# Reading replacements in an antibody against HPr

The target is the phosphocarrier protein HPr from Spirochaetota, a small protein of bacterial sugar uptake.

Target sequence: MKIELTVINKSGLHAKPASLIVETASRFKNTKINIIKNSSTINAKSILGILSLEANQGTSLVFEANGREENEALQALKNLFDLHFGELPGGKP

Starting antibody Fv: VH: EVQLLESGGGLVQPGGSLRLSCAASGFTLSNSMMSWVRQAPGKGLEWVSAILSDRDNTYYADSVKGRFTISRDNSKNTLYLQMNSLRDEDTAVYYCAKFEILGGSVFFGDWGQGTLVTVSS VL: DIQMTQSPSSLSASVGDRVTITCQASQDIDDLLNWYQQRPGKAPKLLIFEATSLHTGVPSRFSGSGSGTDFTFTISSLQPEDIATYYCQQIQMLPLTFGQGTKLEIK

A model of the two together, with the target as the first chain:
Amino acid sequence: MKIELTVINKSGLHAKPASLIVETASRFKNTKINIIKNSSTINAKSILGILSLEANQGTSLVFEANGREENEALQALKNLFDLHFGELPGGKP
Amino acid sequence: EVQLLESGGGLVQPGGSLRLSCAASGFTLSNSMMSWVRQAPGKGLEWVSAILSDRDNTYYADSVKGRFTISRDNSKNTLYLQMNSLRDEDTAVYYCAKFEILGGSVFFGDWGQGTLVTVSS
Amino acid sequence: DIQMTQSPSSLSASVGDRVTITCQASQDIDDLLNWYQQRPGKAPKLLIFEATSLHTGVPSRFSGSGSGTDFTFTISSLQPEDIATYYCQQIQMLPLTFGQGTKLEIK
């Protein structure tokens, strides 16, 4: 099951947003969650995988979830992106 | 063939500075994620720092944050670690390591031979 | 920070023995665990990634298992060249952390 999410926070997927993605994805222990950017696939539960994407503002990412909790996982990740990882306008925490 | 060759280690007094170099060959450094990992004599491995493809995208262990700076010179295909305000606990062999991504998994696939830094009065 | 605890800290075994090393993470890290071998005087070398996957060229006597917090590394039939210190490493969160190491000797 796949969903496309766009990075809309000004600072992109730096360490704090990356940590939030890991924490969110890791709640779903019976579901495999990958992030696809262009031809690269990384494990959404690994912070270095996420950081390696170097996803800036405006980057579109495909989240792929496969498992028992795939719907809940994608919805939780969508909510996280919709909240801009809790960042204020202008890219400040 | 990937090769990593560290240099710049030596004896230094507490509070001193050293700059380590890691000469890379067999791959383009600017396209890679790189790290420094250290090992105190007779002790285990400790991650120190990482730099991603974007040279401004750097990360540090808390024990070195504010004192060490990871950087690279793409024209020389060389990774650096600038170490300032050195302490006795910084004594270690320092390894340069290249990250690999395989099937979405991340690991240290290639390592240098290490260079010894001794911080002693 | 995620702490990685290996057991035992050291062991001696005979050629041909089955050797088992455990690694425990302080929180659930899914399968995001690597195993490295460091022979005396050498740099570490990756053996196993993603808890169970053998890296290219690694002999099949090496294996890994586990997920979550409890992981096991096994050498099915110990060889003289397996004298080394073995480290687990988590890659879920920064800082990246290693276990304290398990020193393996041949009796």

The site spans helical residues, including target V22, I47, L48 and L51, a strand edge at T41 to N43, and loops carrying K29, K45, S46 and E54. Numbering runs sequentially along each chain, without an antibody numbering scheme. All structures and outcomes here come from computational assessment of the interface, not from measurement. The parent sequence means the best design so far.

## Mutant 1

The replacements are heavy-chain Y to Q at position 59 (CDR-H2) and light-chain I to V at position 91 (CDR-L3). Interaction with the target is predicted to be essentially unaffected, so the parent sequence stays.

Heavy-chain Y59 rests against target L51, which glutamine only grazes. Light-chain V91 keeps the hydrogen bond to target S46, understandably, since that bond uses the backbone.

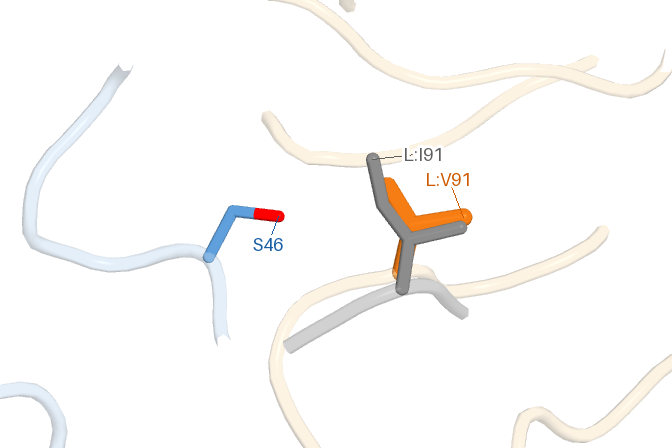
Light-chain I to V at position 91 beside target S46, with the old side chain gray, the new one orange and target residues blue. These views use one predicted model apiece and draw its polar contacts as dashes; only those that persist from model to model count as bonds in the text.

## Mutant 2

This mutant has heavy-chain I to Q at position 101 and G to L at position 104, both in CDR-H3. It is expected to bind the target better, and becomes the parent sequence.

Heavy-chain G104 offers only a backbone hydrogen bond to target N43. Leucine gives that up but lies against target N34, T41 and I42, while heavy-chain Q101, like the isoleucine, makes only glancing contact. Covering the strands is a plausible explanation, though neither replacement is tested alone.

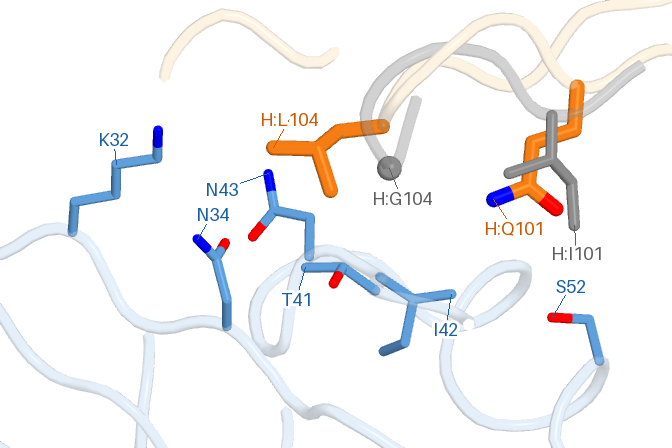
Heavy-chain G to L at position 104 and I to Q at position 101, with target N34, T41, I42, N43 and S52.

## Mutant 3

The only replacement is light-chain I to E at position 91. Predicted binding surpasses that of the parent sequence, and the glutamate is carried forward.

Isoleucine contacts target L48 and bonds to S46 through its backbone. Glutamate keeps the L48 contact, adds a side-chain hydrogen bond to S46 and pairs backbone to backbone with target I47. A carboxylate is a good acceptor for a serine hydroxyl, which probably explains the gain.

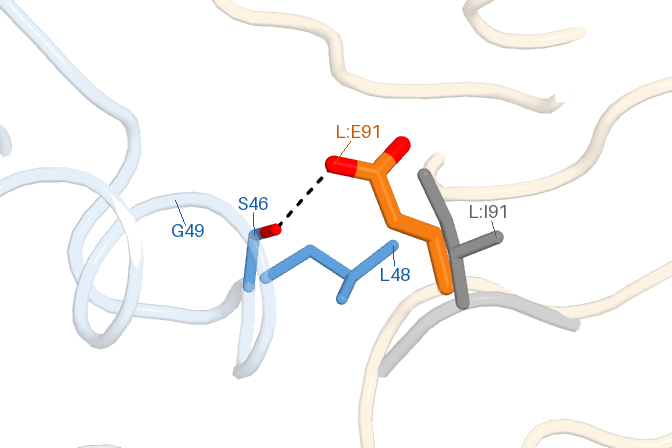
Light-chain I to E at position 91, with target S46, L48 and G49.

## Mutant 4

Here we have heavy-chain Y to L at position 59, plus light-chain L to D at position 32 (CDR-L1) and L to N at position 96 (CDR-L3). Modelled target engagement drops sharply, and the mutant is discarded.

In the parent sequence, heavy-chain Y59 covers target A15 and L51, light-chain L32 covers target K45 and S46, and light-chain L96 meets target L48. The mutant cannot be placed reliably, so there are no new contacts to read. Making two interface leucines polar may remove too much hydrophobic surface.

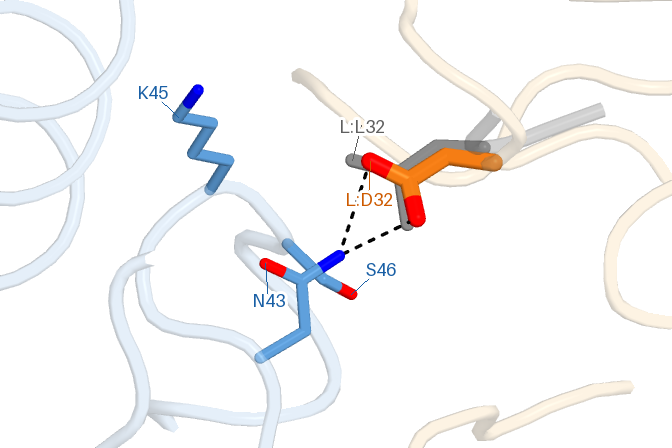
Light-chain L to D at position 32, with target N43, K45 and S46.

## Mutant 5

Three heavy-chain replacements come together: L to T at position 52 and D to H at position 54 (CDR-H2), and V to M at position 106 (CDR-H3). Predicted binding improves, and all three enter the parent sequence.

Heavy-chain T52 gives up leucine's contact with target L51 but hydrogen-bonds to target E54. Histidine keeps the backbone bond to that glutamate while removing a nearby negative charge, and heavy-chain R55 now engages target E54 and N56. Methionine extends valine's contact with target L48 to S52. Any of these could contribute.

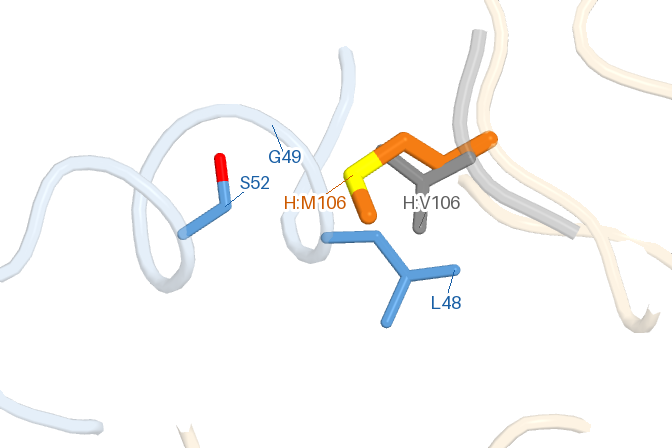
Heavy-chain V to M at position 106, with target L48, G49 and S52.

## Mutant 6

This one combines heavy-chain M to K at position 106 with light-chain D to E at position 28 (CDR-L1) and M to H at position 93 (CDR-L3). The computed verdict is a loss, so none is kept.

Lysine still reaches target L48 and S52, but brings a charge near the leucine. Light-chain E28 touches target K29 without aspartate's salt bridge. Light-chain M93 spans target S19, V22 and E23, whereas histidine retains only V22, suggesting a poorer fit along that helix.

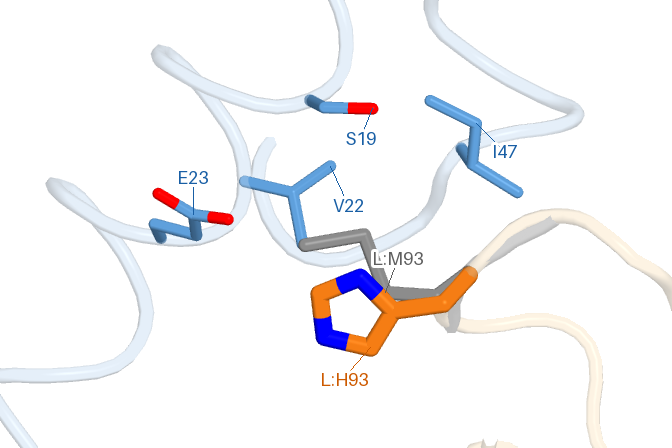
Light-chain M to H at position 93, with target S19, V22, E23 and I47.

## Mutant 7

The replacements are heavy-chain T to R at position 52 and G to N at position 103 (CDR-H3), with light-chain L to F at position 32. Interaction is predicted to be strongly disfavoured, and the parent sequence stands.

You might expect arginine to pair with target E54, but it bonds to the backbone of target L51, and threonine's bond to E54 disappears. Heavy-chain R55 loses packing too. Asparagine finds no lasting contact where glycine skims target T41, while phenylalanine adds target N43 to leucine's contacts. Crowding of the heavy-chain loops is one possible cause.

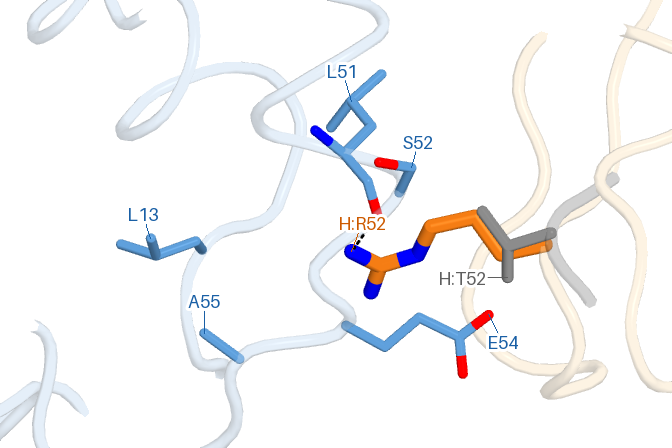
Heavy-chain T to R at position 52, with target L51, S52 and E54.

## Mutant 8

Take heavy-chain H to D at position 54, with light-chain D to W at position 30 (CDR-L1) and M to E at position 93. This mutant is expected to bind much worse, and is dropped.

Heavy-chain D54 keeps its backbone bond but returns an acid to the vicinity of target E54, and heavy-chain T52 and R55 lose their bonds there. Tryptophan trades a salt bridge with target K45 for packing against S26, K29 and K45. Light-chain E93 loses methionine's helix contacts and only brushes target I47. The blame cannot be apportioned.

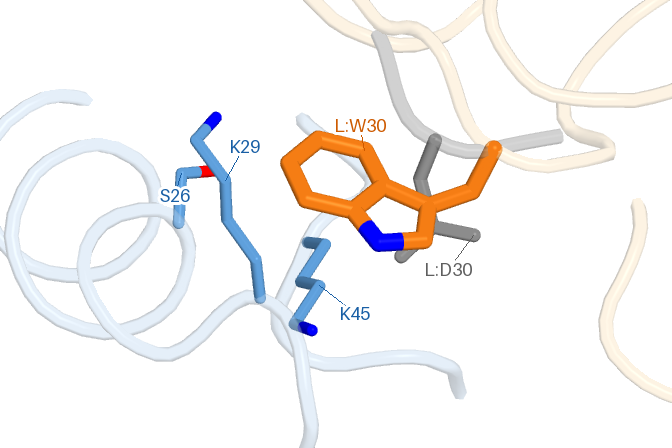
Light-chain D to W at position 30, with target S26, K29 and K45.

## Mutant 9

Next come heavy-chain S to A at position 53 (CDR-H2) and light-chain D to S at position 30. Predicted binding resembles that of the parent sequence, which is retained.

Alanine loses serine's hydrogen bond to target E54, and light-chain S30 loses the salt bridge to target K45. Neither interaction seems essential, perhaps because water competes for these polar groups.

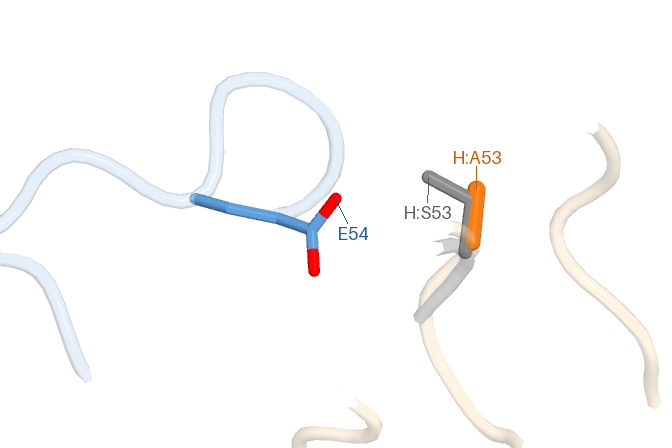
Heavy-chain S to A at position 53, beside target E54.

## Mutant 10

This mutant carries heavy-chain F to L at position 99 (CDR-H3), with light-chain D to T at position 28 and D to W at position 30. Modelled engagement is reduced, so it is set aside.

Leucine hardly reaches target L48, which phenylalanine covers. The salt bridges to target K29 and K45 both vanish, although tryptophan lies against both lysines and hydrogen-bonds to target S26. Since serine is tolerated at light-chain position 30, losing that bridge alone is an unlikely explanation.

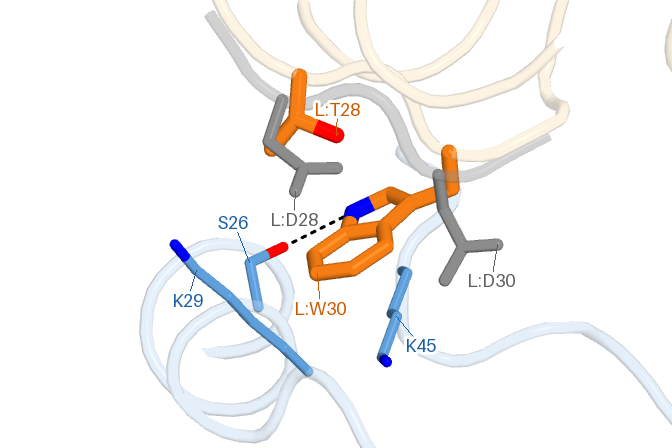
Light-chain D to W at position 30 and D to T at position 28, with target S26, K29 and K45.

## Mutant 11

The pair here is heavy-chain R to L at position 55 (CDR-H2) and light-chain Q to N at position 92 (CDR-L3). Predicted binding is about unchanged, and the parent sequence stays.

Leucine loses target N56 but preserves the packing and backbone bond with target E54. Asparagine gives up glutamine's contacts with target V22 and S26, bonds to the backbone of K45, and still pairs with I47. The surviving backbone bonds may explain the tolerance.

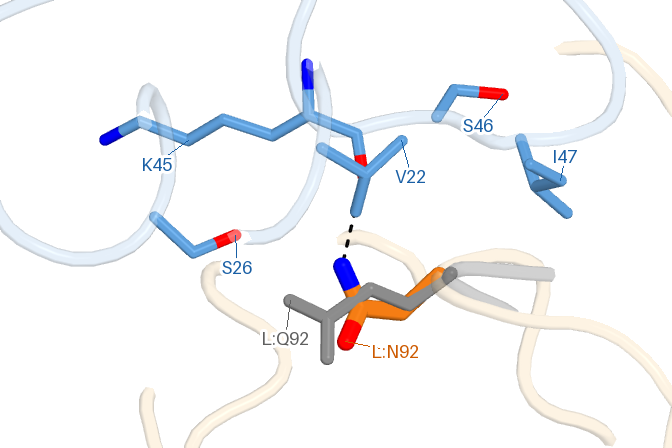
Light-chain Q to N at position 92, with target V22, S26, K45, S46 and I47.

## Mutant 12

Both replacements are in light-chain CDR-L3: E to Y at position 91 and L to Y at position 94. The computed verdict is a large loss, and neither is kept.

Light-chain Y91 still touches target S46 and L48 and pairs with I47, but glutamate's hydrogen bonds to S46 are gone. Light-chain Y94 keeps target I47 while exchanging L51 for A15. Lost bonding and the bulk of two rings could both matter.

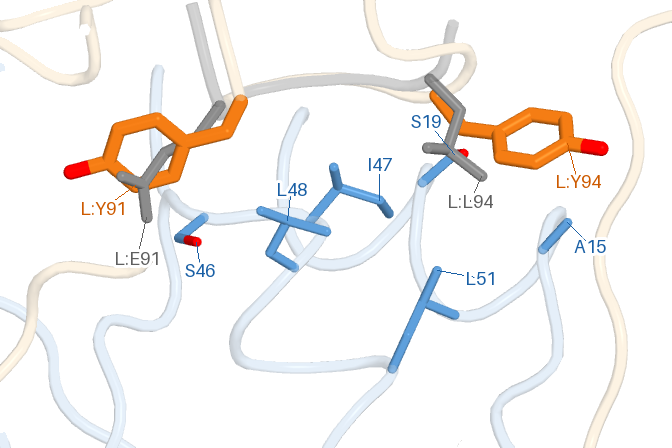
Light-chain E to Y at position 91 and L to Y at position 94, with target A15, S46, I47, L48 and L51.

## Mutant 13

Here heavy-chain S to N at position 53 accompanies light-chain L to K at position 32. Interaction is predicted to be disfavoured, so the parent sequence stands.

Asparagine loses the hydrogen bond to target E54, as the tolerated alanine does. Lysine contacts target N43 and S46 but, unlike leucine, not K45, possibly through charge repulsion. Light-chain D30 also loses its salt bridge, and light-chain E91 its contacts with target I47 and L48.

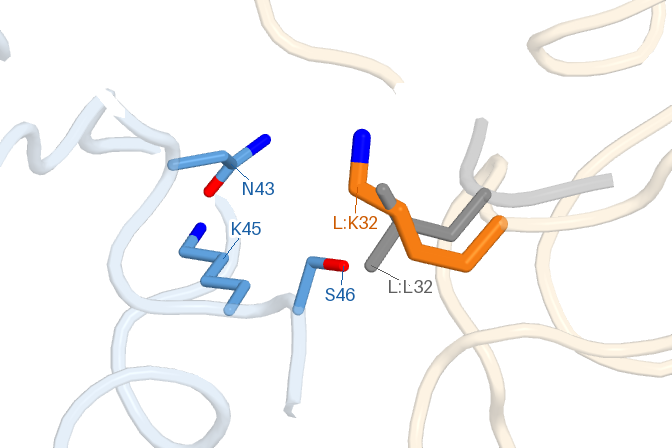
Light-chain L to K at position 32, with target N43, K45 and S46.

## Mutant 14

The heavy-chain replacements are T to I at position 52, S to P at position 53 and L to Y at position 104. The mutant is predicted to bind worse, and is not adopted.

Isoleucine and proline touch target E54 but lack the hydroxyls that bonded to it. Heavy-chain H54 swaps its backbone bond for a side-chain one, and heavy-chain R55 loses hold of E54. Tyrosine keeps target T41 and I42, exchanging N34 for N43. The disturbed CDR-H2 network is a reasonable suspect.

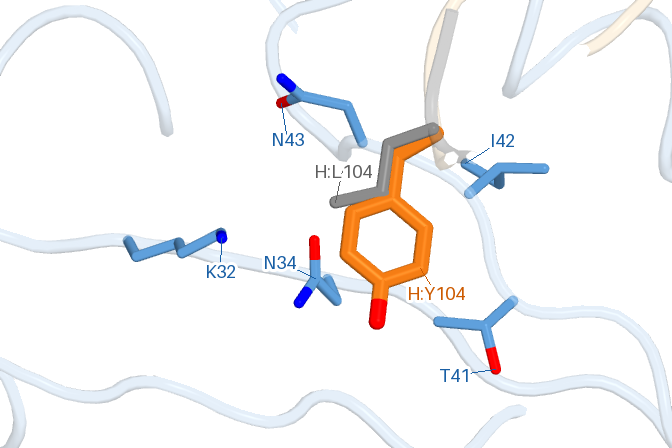
Heavy-chain L to Y at position 104, with target N34, T41, I42 and N43.

## Mutant 15

This mutant has heavy-chain D to F at position 56 (CDR-H2) and L to V at position 104, plus light-chain D to A at position 28. Predicted binding is comparable to that of the parent sequence, which is retained.

Either residue at heavy-chain position 56 only skims target E54. Valine loses target N34, keeps T41 and I42, and gains a backbone bond to N43, which may compensate. Alanine removes the salt bridge to target K29, apparently at little cost.

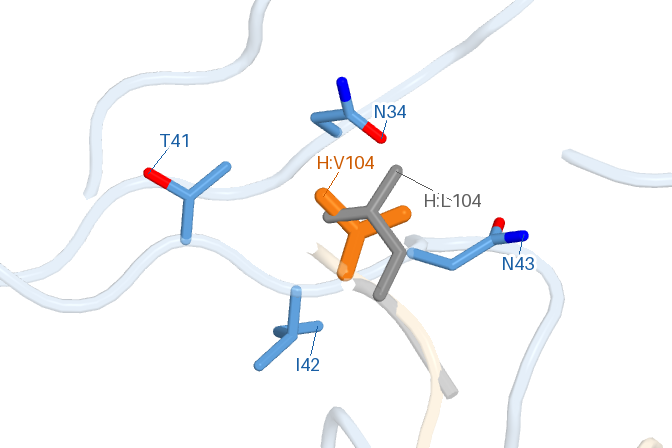
Heavy-chain L to V at position 104, with target N34, T41, I42 and N43.

## What the target wants

The best design is mutant 5, carrying heavy-chain T52, H54, Q101, L104 and M106 and light-chain E91. It is predicted to bind far better than the start, with a confidently modelled interface.

Final sequence: VH: EVQLLESGGGLVQPGGSLRLSCAASGFTLSNSMMSWVRQAPGKGLEWVSAITSHRDNTYYADSVKGRFTISRDNSKNTLYLQMNSLRDEDTAVYYCAKFEQLGLSMFFGDWGQGTLVTVSS VL: DIQMTQSPSSLSASVGDRVTITCQASQDIDDLLNWYQQRPGKAPKLLIFEATSLHTGVPSRFSGSGSGTDFTFTISSLQPEDIATYYCQQEQMLPLTFGQGTKLEIK

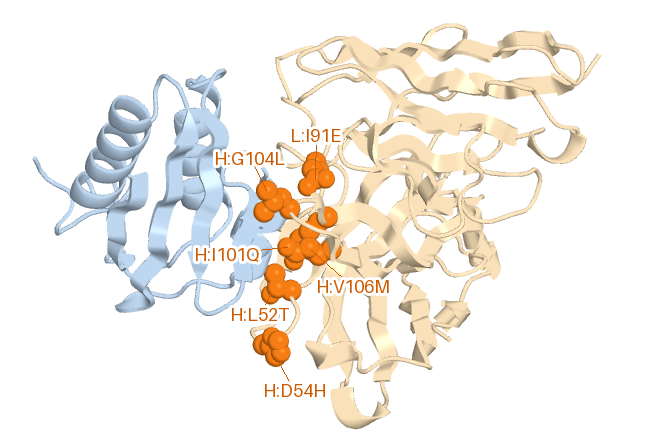
The final complex, with the target pale blue, the binder pale orange and side chains that differ from the start as orange spheres.

The predictions favour hydrophobic cover for target I47, L48 and L51, supplied by heavy-chain F99 and M106 and light-chain L94 and L96. They also favour an aliphatic residue at heavy-chain 104 against the strands, methionine at light-chain 93 along the helix, and leucine at light-chain 32.

The clearest polar preference, and the only replacement tested alone, is glutamate at light-chain 91 facing target S46. Around target E54, the predictions favour a small hydrogen-bond donor at heavy-chain 52 and a non-acidic residue at heavy-chain 54. Either light-chain salt bridge, to target K29 or K45, appears dispensable on its own.

The choices to avoid are charges at light-chain 32 and 93 or heavy-chain 106, and bulky residues at heavy-chain 52 or light-chain 30, 91 and 94. These all come from combined replacements, so individual blame remains an inference.